# Side-chain substitutions in a minibinder against an Alicyclobacillus amidase domain protein

The target is an N-acetylmuramoyl-L-alanine amidase domain-containing protein from Alicyclobacillus ferrooxydans. Its site, built from helices and loops, mixes aromatic and aliphatic side chains with polar and charged ones. A binder must cover the nonpolar surface without stranding polar groups that would otherwise bond to water. All structures and outcomes here come from computational prediction, not measurement, and real binding may differ.

Target sequence: MLMTKEQFKDWLLHKQFTRNIKLIQEHHTWSPSYKDFNGSNYLPLLKWMERYHVNVMHWNNISQNLTIFPDGEIVVCRPLDSSPQGSIGLENSAARRAIESKSITIENLGNFDEGNDVMTPEQKDAIVYVTALLCIKFGLTPSINTITYHHWWDLGTGQRVLDRGQKNRVKTCPGTGFFGGNSTTSAKANFYPLVLEQMKQIEVSMH

Starting minibinder, 75 residues: MTRRERRRRRERRRFRRDLLKFTRAMYERFAEMLERLEDGGGDGGDSDFSLERLEEALKFLRELYEELLEEERRE

The two are predicted to dock like this:
Amino acid sequence: MLMTKEQFKDWLLHKQFTRNIKLIQEHHTWSPSYKDFNGSNYLPLLKWMERYHVNVMHWNNISQNLTIFPDGEIVVCRPLDSSPQGSIGLENSAARRAIESKSITIENLGNFDEGNDVMTPEQKDAIVYVTALLCIKFGLTPSINTITYHHWWDLGTGQRVLDRGQKNRVKTCPGTGFFGGNSTTSAKANFYPLVLEQMKQIEVSMH
Amino acid sequence: MTRRERRRRRERRRFRRDLLKFTRAMYERFAEMLERLEDGGGDGGDSDFSLERLEEALKFLRELYEELLEEERRE
């Protein structure tokens, strides 16, 4: 349940999955954030999110497949064979469902909009490591077509707008400070290269 | 009661107390958001928070908090 990044590697690589995963989604929780994490309250915070998602958002479970905590610990929430909810393209649209059906969603606990939480080295390492492992497991090469930010999608239509979204039509998620920013330029400069390098290191060690 | 049973009981109490603490914190934050919206303030950050959504959230959080307190009293 609660795993280090190395335990997550062993768990992931020894399991078989039936969903055809084409997309990894990076999100931040926004709330709860770092001020709510005390170093050990993983399960209370997850339970709170579950209760909120089910009772207020009216989803059938906690929304995400994976949660990554500020110390780099990982929890599998929805099974990876289960589609997430509440992701790209809000409001029960066919476009949203099509994207969710091929997605693994990661909720990175924190508020990474500039001026809020500053991501720890441990969480940075875990996010890169987990994303790299998912790319290896599901045969994905990091790009704007395989690893997406919520910011790039119109909330009302579910259309991919990338950096062209109107402010009132998109979220800032996964945060304006997430690996240097939430733009496609920032992802290409600051996030995807780290994921690619990590994939190379992992693939070498698999011998 | 065995050592293993006492440990599990302490773990359940800690879990409930942590959940109570966070539930109260979120109630206070959502109450502040609602007050700002009623005063004509803008949305915060990644907001899905309409007035209706915040009112529903506050009702849920109050009910959850009361439920957790009742469970604590029974122990």

The binder meets the site with two helices and the loop between them. Each candidate is made from, and compared with, the baseline, meaning the best design up to that point. Substitutions always refer to the binder.

## 1. F15D

The modeled complex suggests that F15D tightens binding relative to the starting design. In the binder's first helix, F15 lies against target L43, P44 and K47. The aspartate keeps contact with P44, reaches N41 and hydrogen-bonds to N38. Binder D18 also gains a hydrogen bond to target N38, and binder T23 gains one to target W48. A small polar residue plausibly suits this asparagine-bearing edge better than a bulky ring. The candidate becomes the baseline.

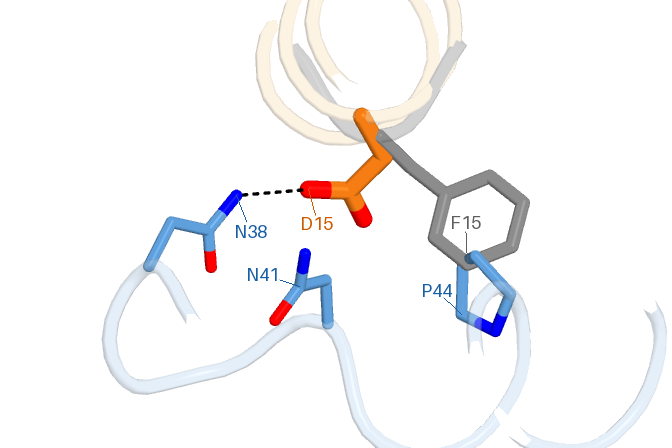
F15D near target N38, N41 and P44, with the old binder laid onto the new pose; the old side chain is gray, the new one orange and target residues blue. Here and below, any dashes link polar atoms that lie close in one sampled model; the description keeps to bonds found in a majority of the models.

## 2. S47P

Evaluation of S47P predicts better binding. The serine, in the connecting loop, has no stable contact with the target, whereas the proline rests against target L155. Proline offers a small nonpolar surface and restricts the backbone, either of which could help seat the loop. The substitution is retained.

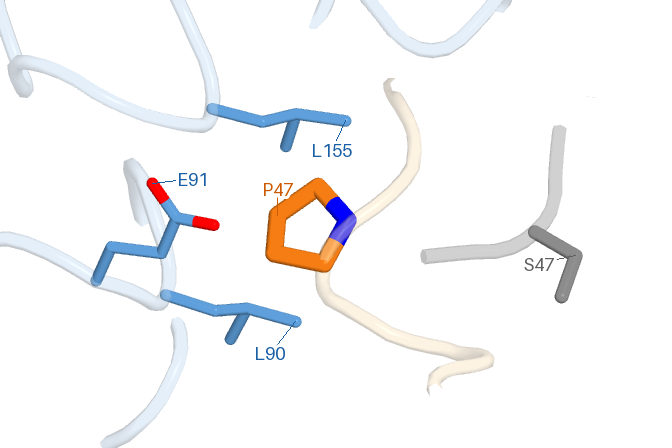
S47P with target L90, E91 and L155, the old binder superimposed on the new pose.

## 3. D15N, D43L and F60I

Together, D15N, D43L and F60I seem to hurt predicted binding severely. N15 lacks the aspartate's hydrogen bond to target N38, and L43, replacing a loop residue with no lasting contact, only grazes target W30. In the second helix, F60 spans target R51, Y52, N55 and V56, but isoleucine keeps only N55. The binder also shifts position. Losing the ring's broad coverage is a likely contributor, although the three effects cannot be separated. The baseline is unchanged.

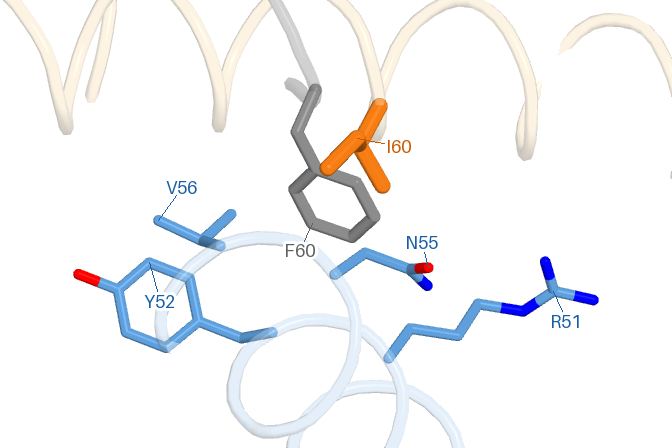
F60I beside target R51, Y52, N55 and V56.

## 4. R29P, D48K and E67L

The variant carrying R29P, D48K and E67L is predicted to engage the target far less strongly than the baseline. It has no reliably placed complex, so only the old contacts can be interpreted. Binder R29 touches target W30 and sits near the like charge of K35. Binder D48 and E67 form salt bridges with target K171 and R51, respectively.

Each substitution carries a chemical risk: proline interrupts the first helix, lysine brings a positive charge toward K171, and leucine cannot pair with R51. Any of these could contribute, and the candidate is dropped.

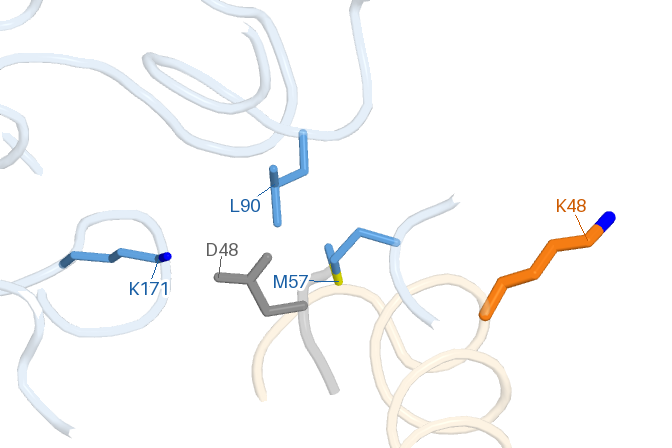
D48K with target M57, L90 and K171, the variant laid onto the earlier design's pose.

## 5. T23V

The predicted affinity of the T23V variant decreases. T23, in the first helix, hydrogen-bonds to target W48. Valine has nearly the same shape but no hydroxyl, and it makes no persistent target contact. Binder L64 also loses its packing against W48. A poorer fit around this tryptophan may explain the decline, and threonine stays.

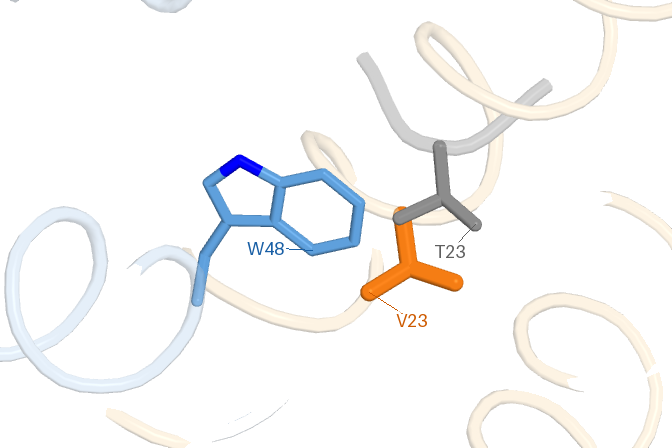
T23V next to target W48.

## 6. F22I, M26Q and D46P

Modeling suggests that F22I, M26Q and D46P together tighten binding. In the first helix, F22 contacts target S31, P32, D36 and W48, while isoleucine settles on the more uniformly nonpolar P44, L45 and W48. Glutamine at 26 keeps the methionine's contact with W48 and hydrogen-bonds to target S31 and D36. In the loop, P46 meets target W30, where the aspartate has no regular partner in the baseline.

The new arrangement appears to match polar and nonpolar groups better, though no single substitution can be credited. The hydrogen bond from binder T23 to target W48 disappears, so a gain is possible without it. All three substitutions are carried forward.

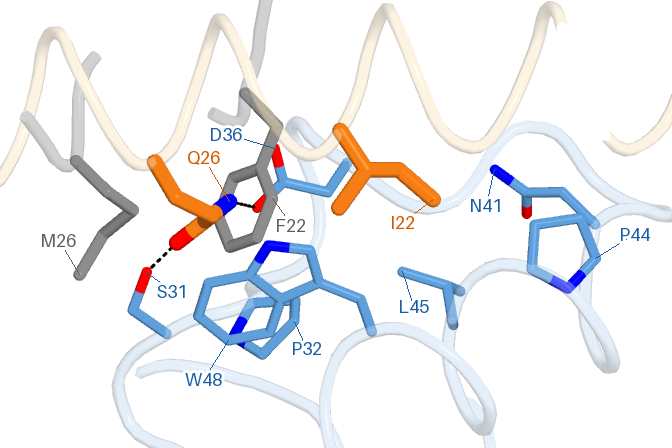
F22I and M26Q among target S31, P32, D36, N41, P44, L45 and W48.

## 7. F49Y and L64F

Evaluation of F49Y with L64F predicts essentially unchanged binding. Tyrosine at loop position 49 lies against target W30, as phenylalanine does. In the second helix, L64 only brushes target W48 and R51, and the larger F64 packs against both. The added contact brings no evident net benefit, and neither substitution is adopted from this candidate.

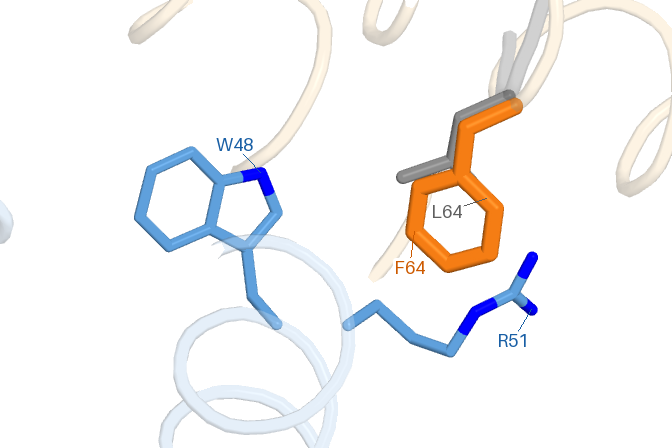
L64F against target W48 and R51.

## 8. F49Y and L61A

The combination of F49Y and L61A seems to help predicted binding. Y49 again preserves the contact with target W30, and alanine at 61, in the second helix, still touches target W48 despite its size. Binder T23 and F60 now pack on W48 as well, and binder L19 reaches target K47.

Trimming the leucine may let the helices settle around the tryptophan. Comparison with candidate 7 points toward L61A, but F49Y is never tested alone, so the attribution is tentative. Both enter the baseline.

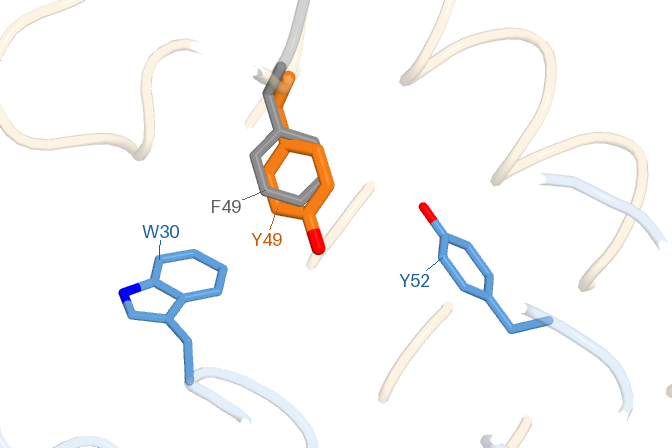
F49Y with target W30 and Y52.

## 9. L19I and P47Y

The L19I and P47Y variant is expected to engage the target less strongly than the baseline. In the first helix, L19 covers target P44, K47 and W48, and isoleucine, branched closer to the backbone, loses W48. Binder P47 rests on target L155 and K171, while tyrosine retains only a glancing contact with K171. Both replacements appear to fit less well, and the return of binder T23's hydrogen bond to W48 does not compensate. The candidate is set aside.

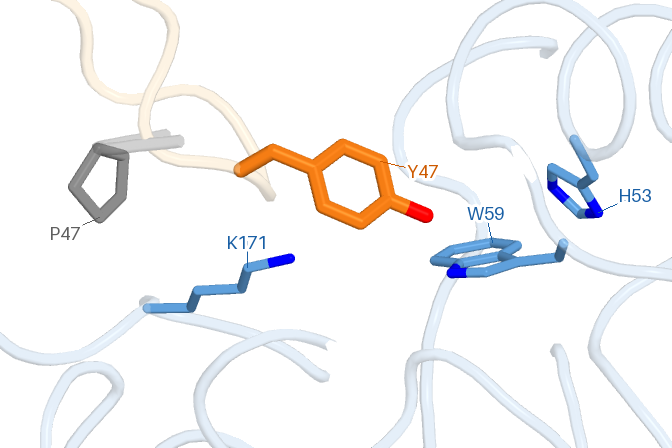
P47Y with target H53, W59 and K171, the old binder overlaid on the new pose.

## 10. A61P

Predicted affinity falls with A61P. Alanine touches target W48, but proline holds no consistent contact, and binder R53 loses its hydrogen bond to the backbone of target V56. Leucine and alanine both reach W48 from this position and both suit a helix. Proline lacks a backbone NH and probably distorts the second helix. Alanine is kept.

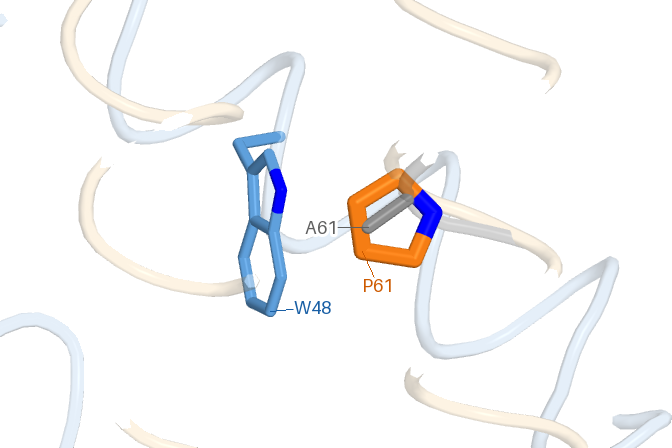
A61P beside target W48.

## 11. E35A

The modeled complex suggests that E35A leaves binding about the same. Neither residue at this first-helix position contacts the target steadily, which is consistent with the result. Binder P47 loses its contact with target L155 without apparent cost. The baseline stands.

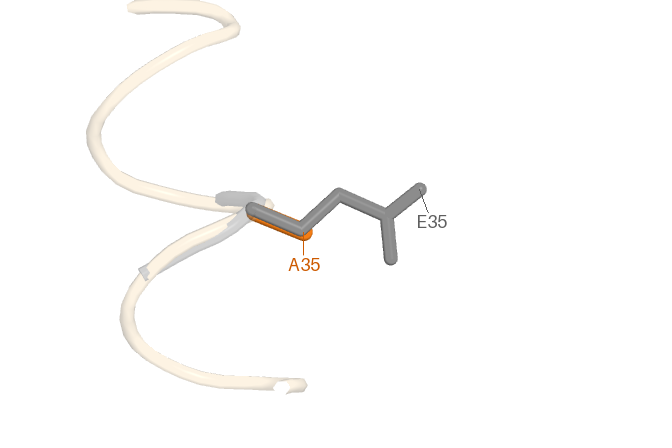
E35A, with no target residue close enough to be drawn.

## 12. Q26L, D43E and L64V

Evaluation of Q26L, D43E and L64V predicts much poorer binding. Leucine at 26 preserves packing on target P32 and W48 but cannot make the glutamine's hydrogen bonds to S31 and D36. Binder R29 loses its hydrogen bond to S31 too. Position 43 stays clear of the target with either acid, and V64 touches target R51 in place of the leucine's W48. The lost hydrogen bonds and reduced tryptophan coverage are both plausible causes. None of the substitutions is kept.

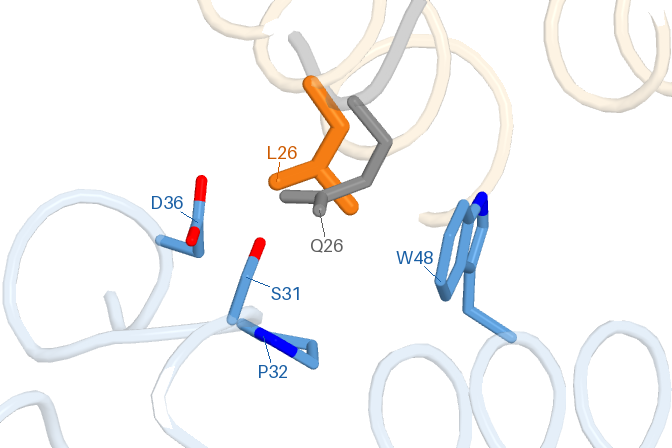
Q26L near target S31, P32, D36 and W48.

## 13. T2P

T2P seems to have little effect on predicted binding. The position lies at the binder's N-terminus, where neither threonine nor proline has a stable target partner. Binder R29 loses some packing on target S31, with no clear consequence. The baseline remains in place.

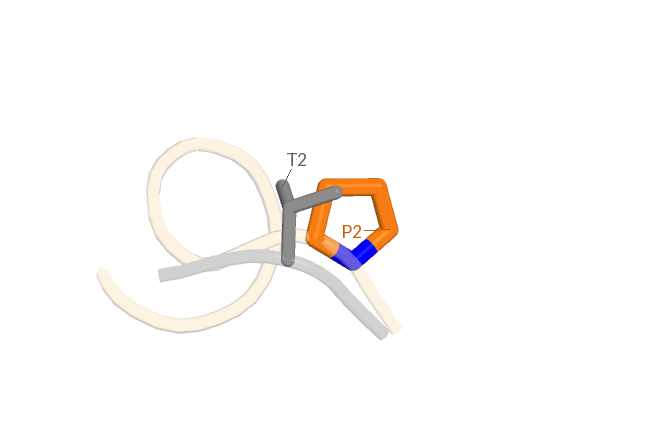
T2P, with no target residue near enough to appear.

## 14. Q26W and A57M

The Q26W and A57M variant is computed to engage the target far less strongly than the baseline. Tryptophan at 26 lies against target S31, P32 and W48 without the glutamine's hydrogen bonds. In the second helix, A57 skims target Y52 and V56; the methionine packs on Y52, while binder F30 loses that contact. The larger side chains may crowd the interface. As in candidate 12, a large decline accompanies the removal of Q26, but again another substitution shares the blame or could account for it. The candidate is dropped.

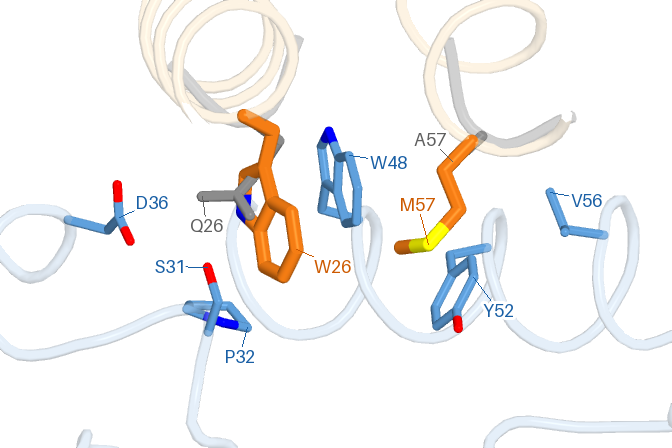
Q26W and A57M with target S31, P32, D36, W48, Y52 and V56.

## 15. D18M

Predicted affinity is roughly maintained with D18M. Aspartate and methionine both lie against target N41 and P44 from the first helix, suggesting that this contact does not depend on charge. The baseline keeps D18.

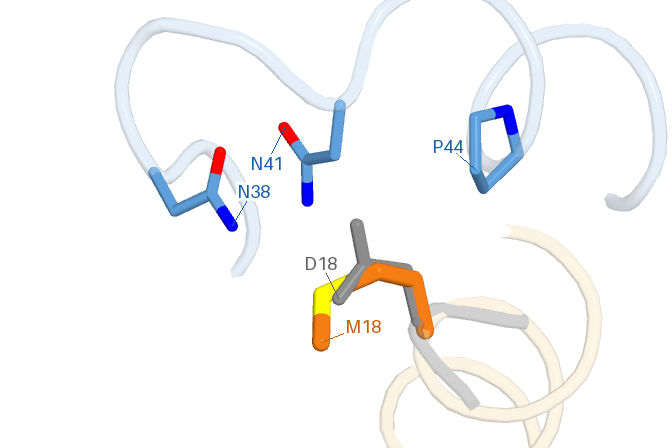
D18M alongside target N38, N41 and P44.

## The final design

The best design overall is candidate 8, which carries F15D, F22I, M26Q, D46P, S47P, F49Y and L61A. It is predicted to bind far better than the starting design, and its interface is modeled with confidence.

Final sequence: MTRRERRRRRERRRDRRDLLKITRAQYERFAEMLERLEDGGGDGGPPDYSLERLEEALKFARELYEELLEEERRE

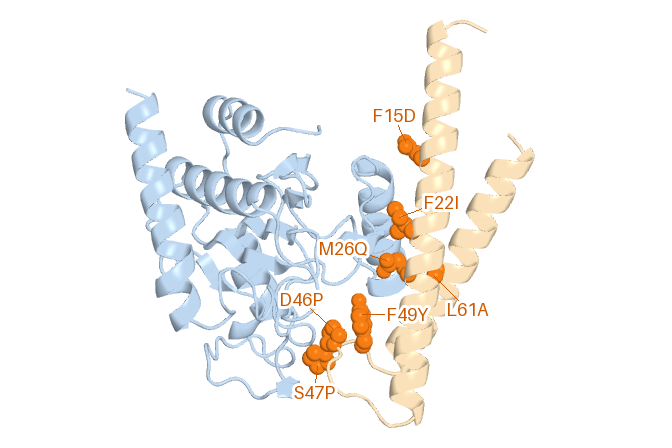
The whole final complex, with the target pale blue, the binder pale orange and side chains that differ from the start shown as orange spheres.

## What the target wants from a binder

The predictions favor close packing around target W48, supplied by binder L19, I22, T23, Q26, F30, F60, A61 and L64. Fit appears to matter more than bulk: they favor aliphatic residues at 19 and 22, threonine over valine at 23, alanine at 61, and a ring at 60 that extends across target R51, Y52, N55 and V56. Target W30 is covered by binder M33, P46 and an aromatic residue at 49, and proline is favored at loop position 47, near target L155 and K171.

At the polar margins, the favored designs have aspartate rather than phenylalanine at 15, glutamine at 26 to bond with target S31 and D36, and acids at 48 and 67 facing target K171 and R51. The evidence for these acids, Q26 and F60 comes from combined substitutions and is less direct. Positions 2, 18 and 35 tolerate the replacements tried.

The predictions argue against proline within the contacting helices, large or purely nonpolar replacements for Q26, shrinking F60, and removing the acids that pair with the target's basic residues.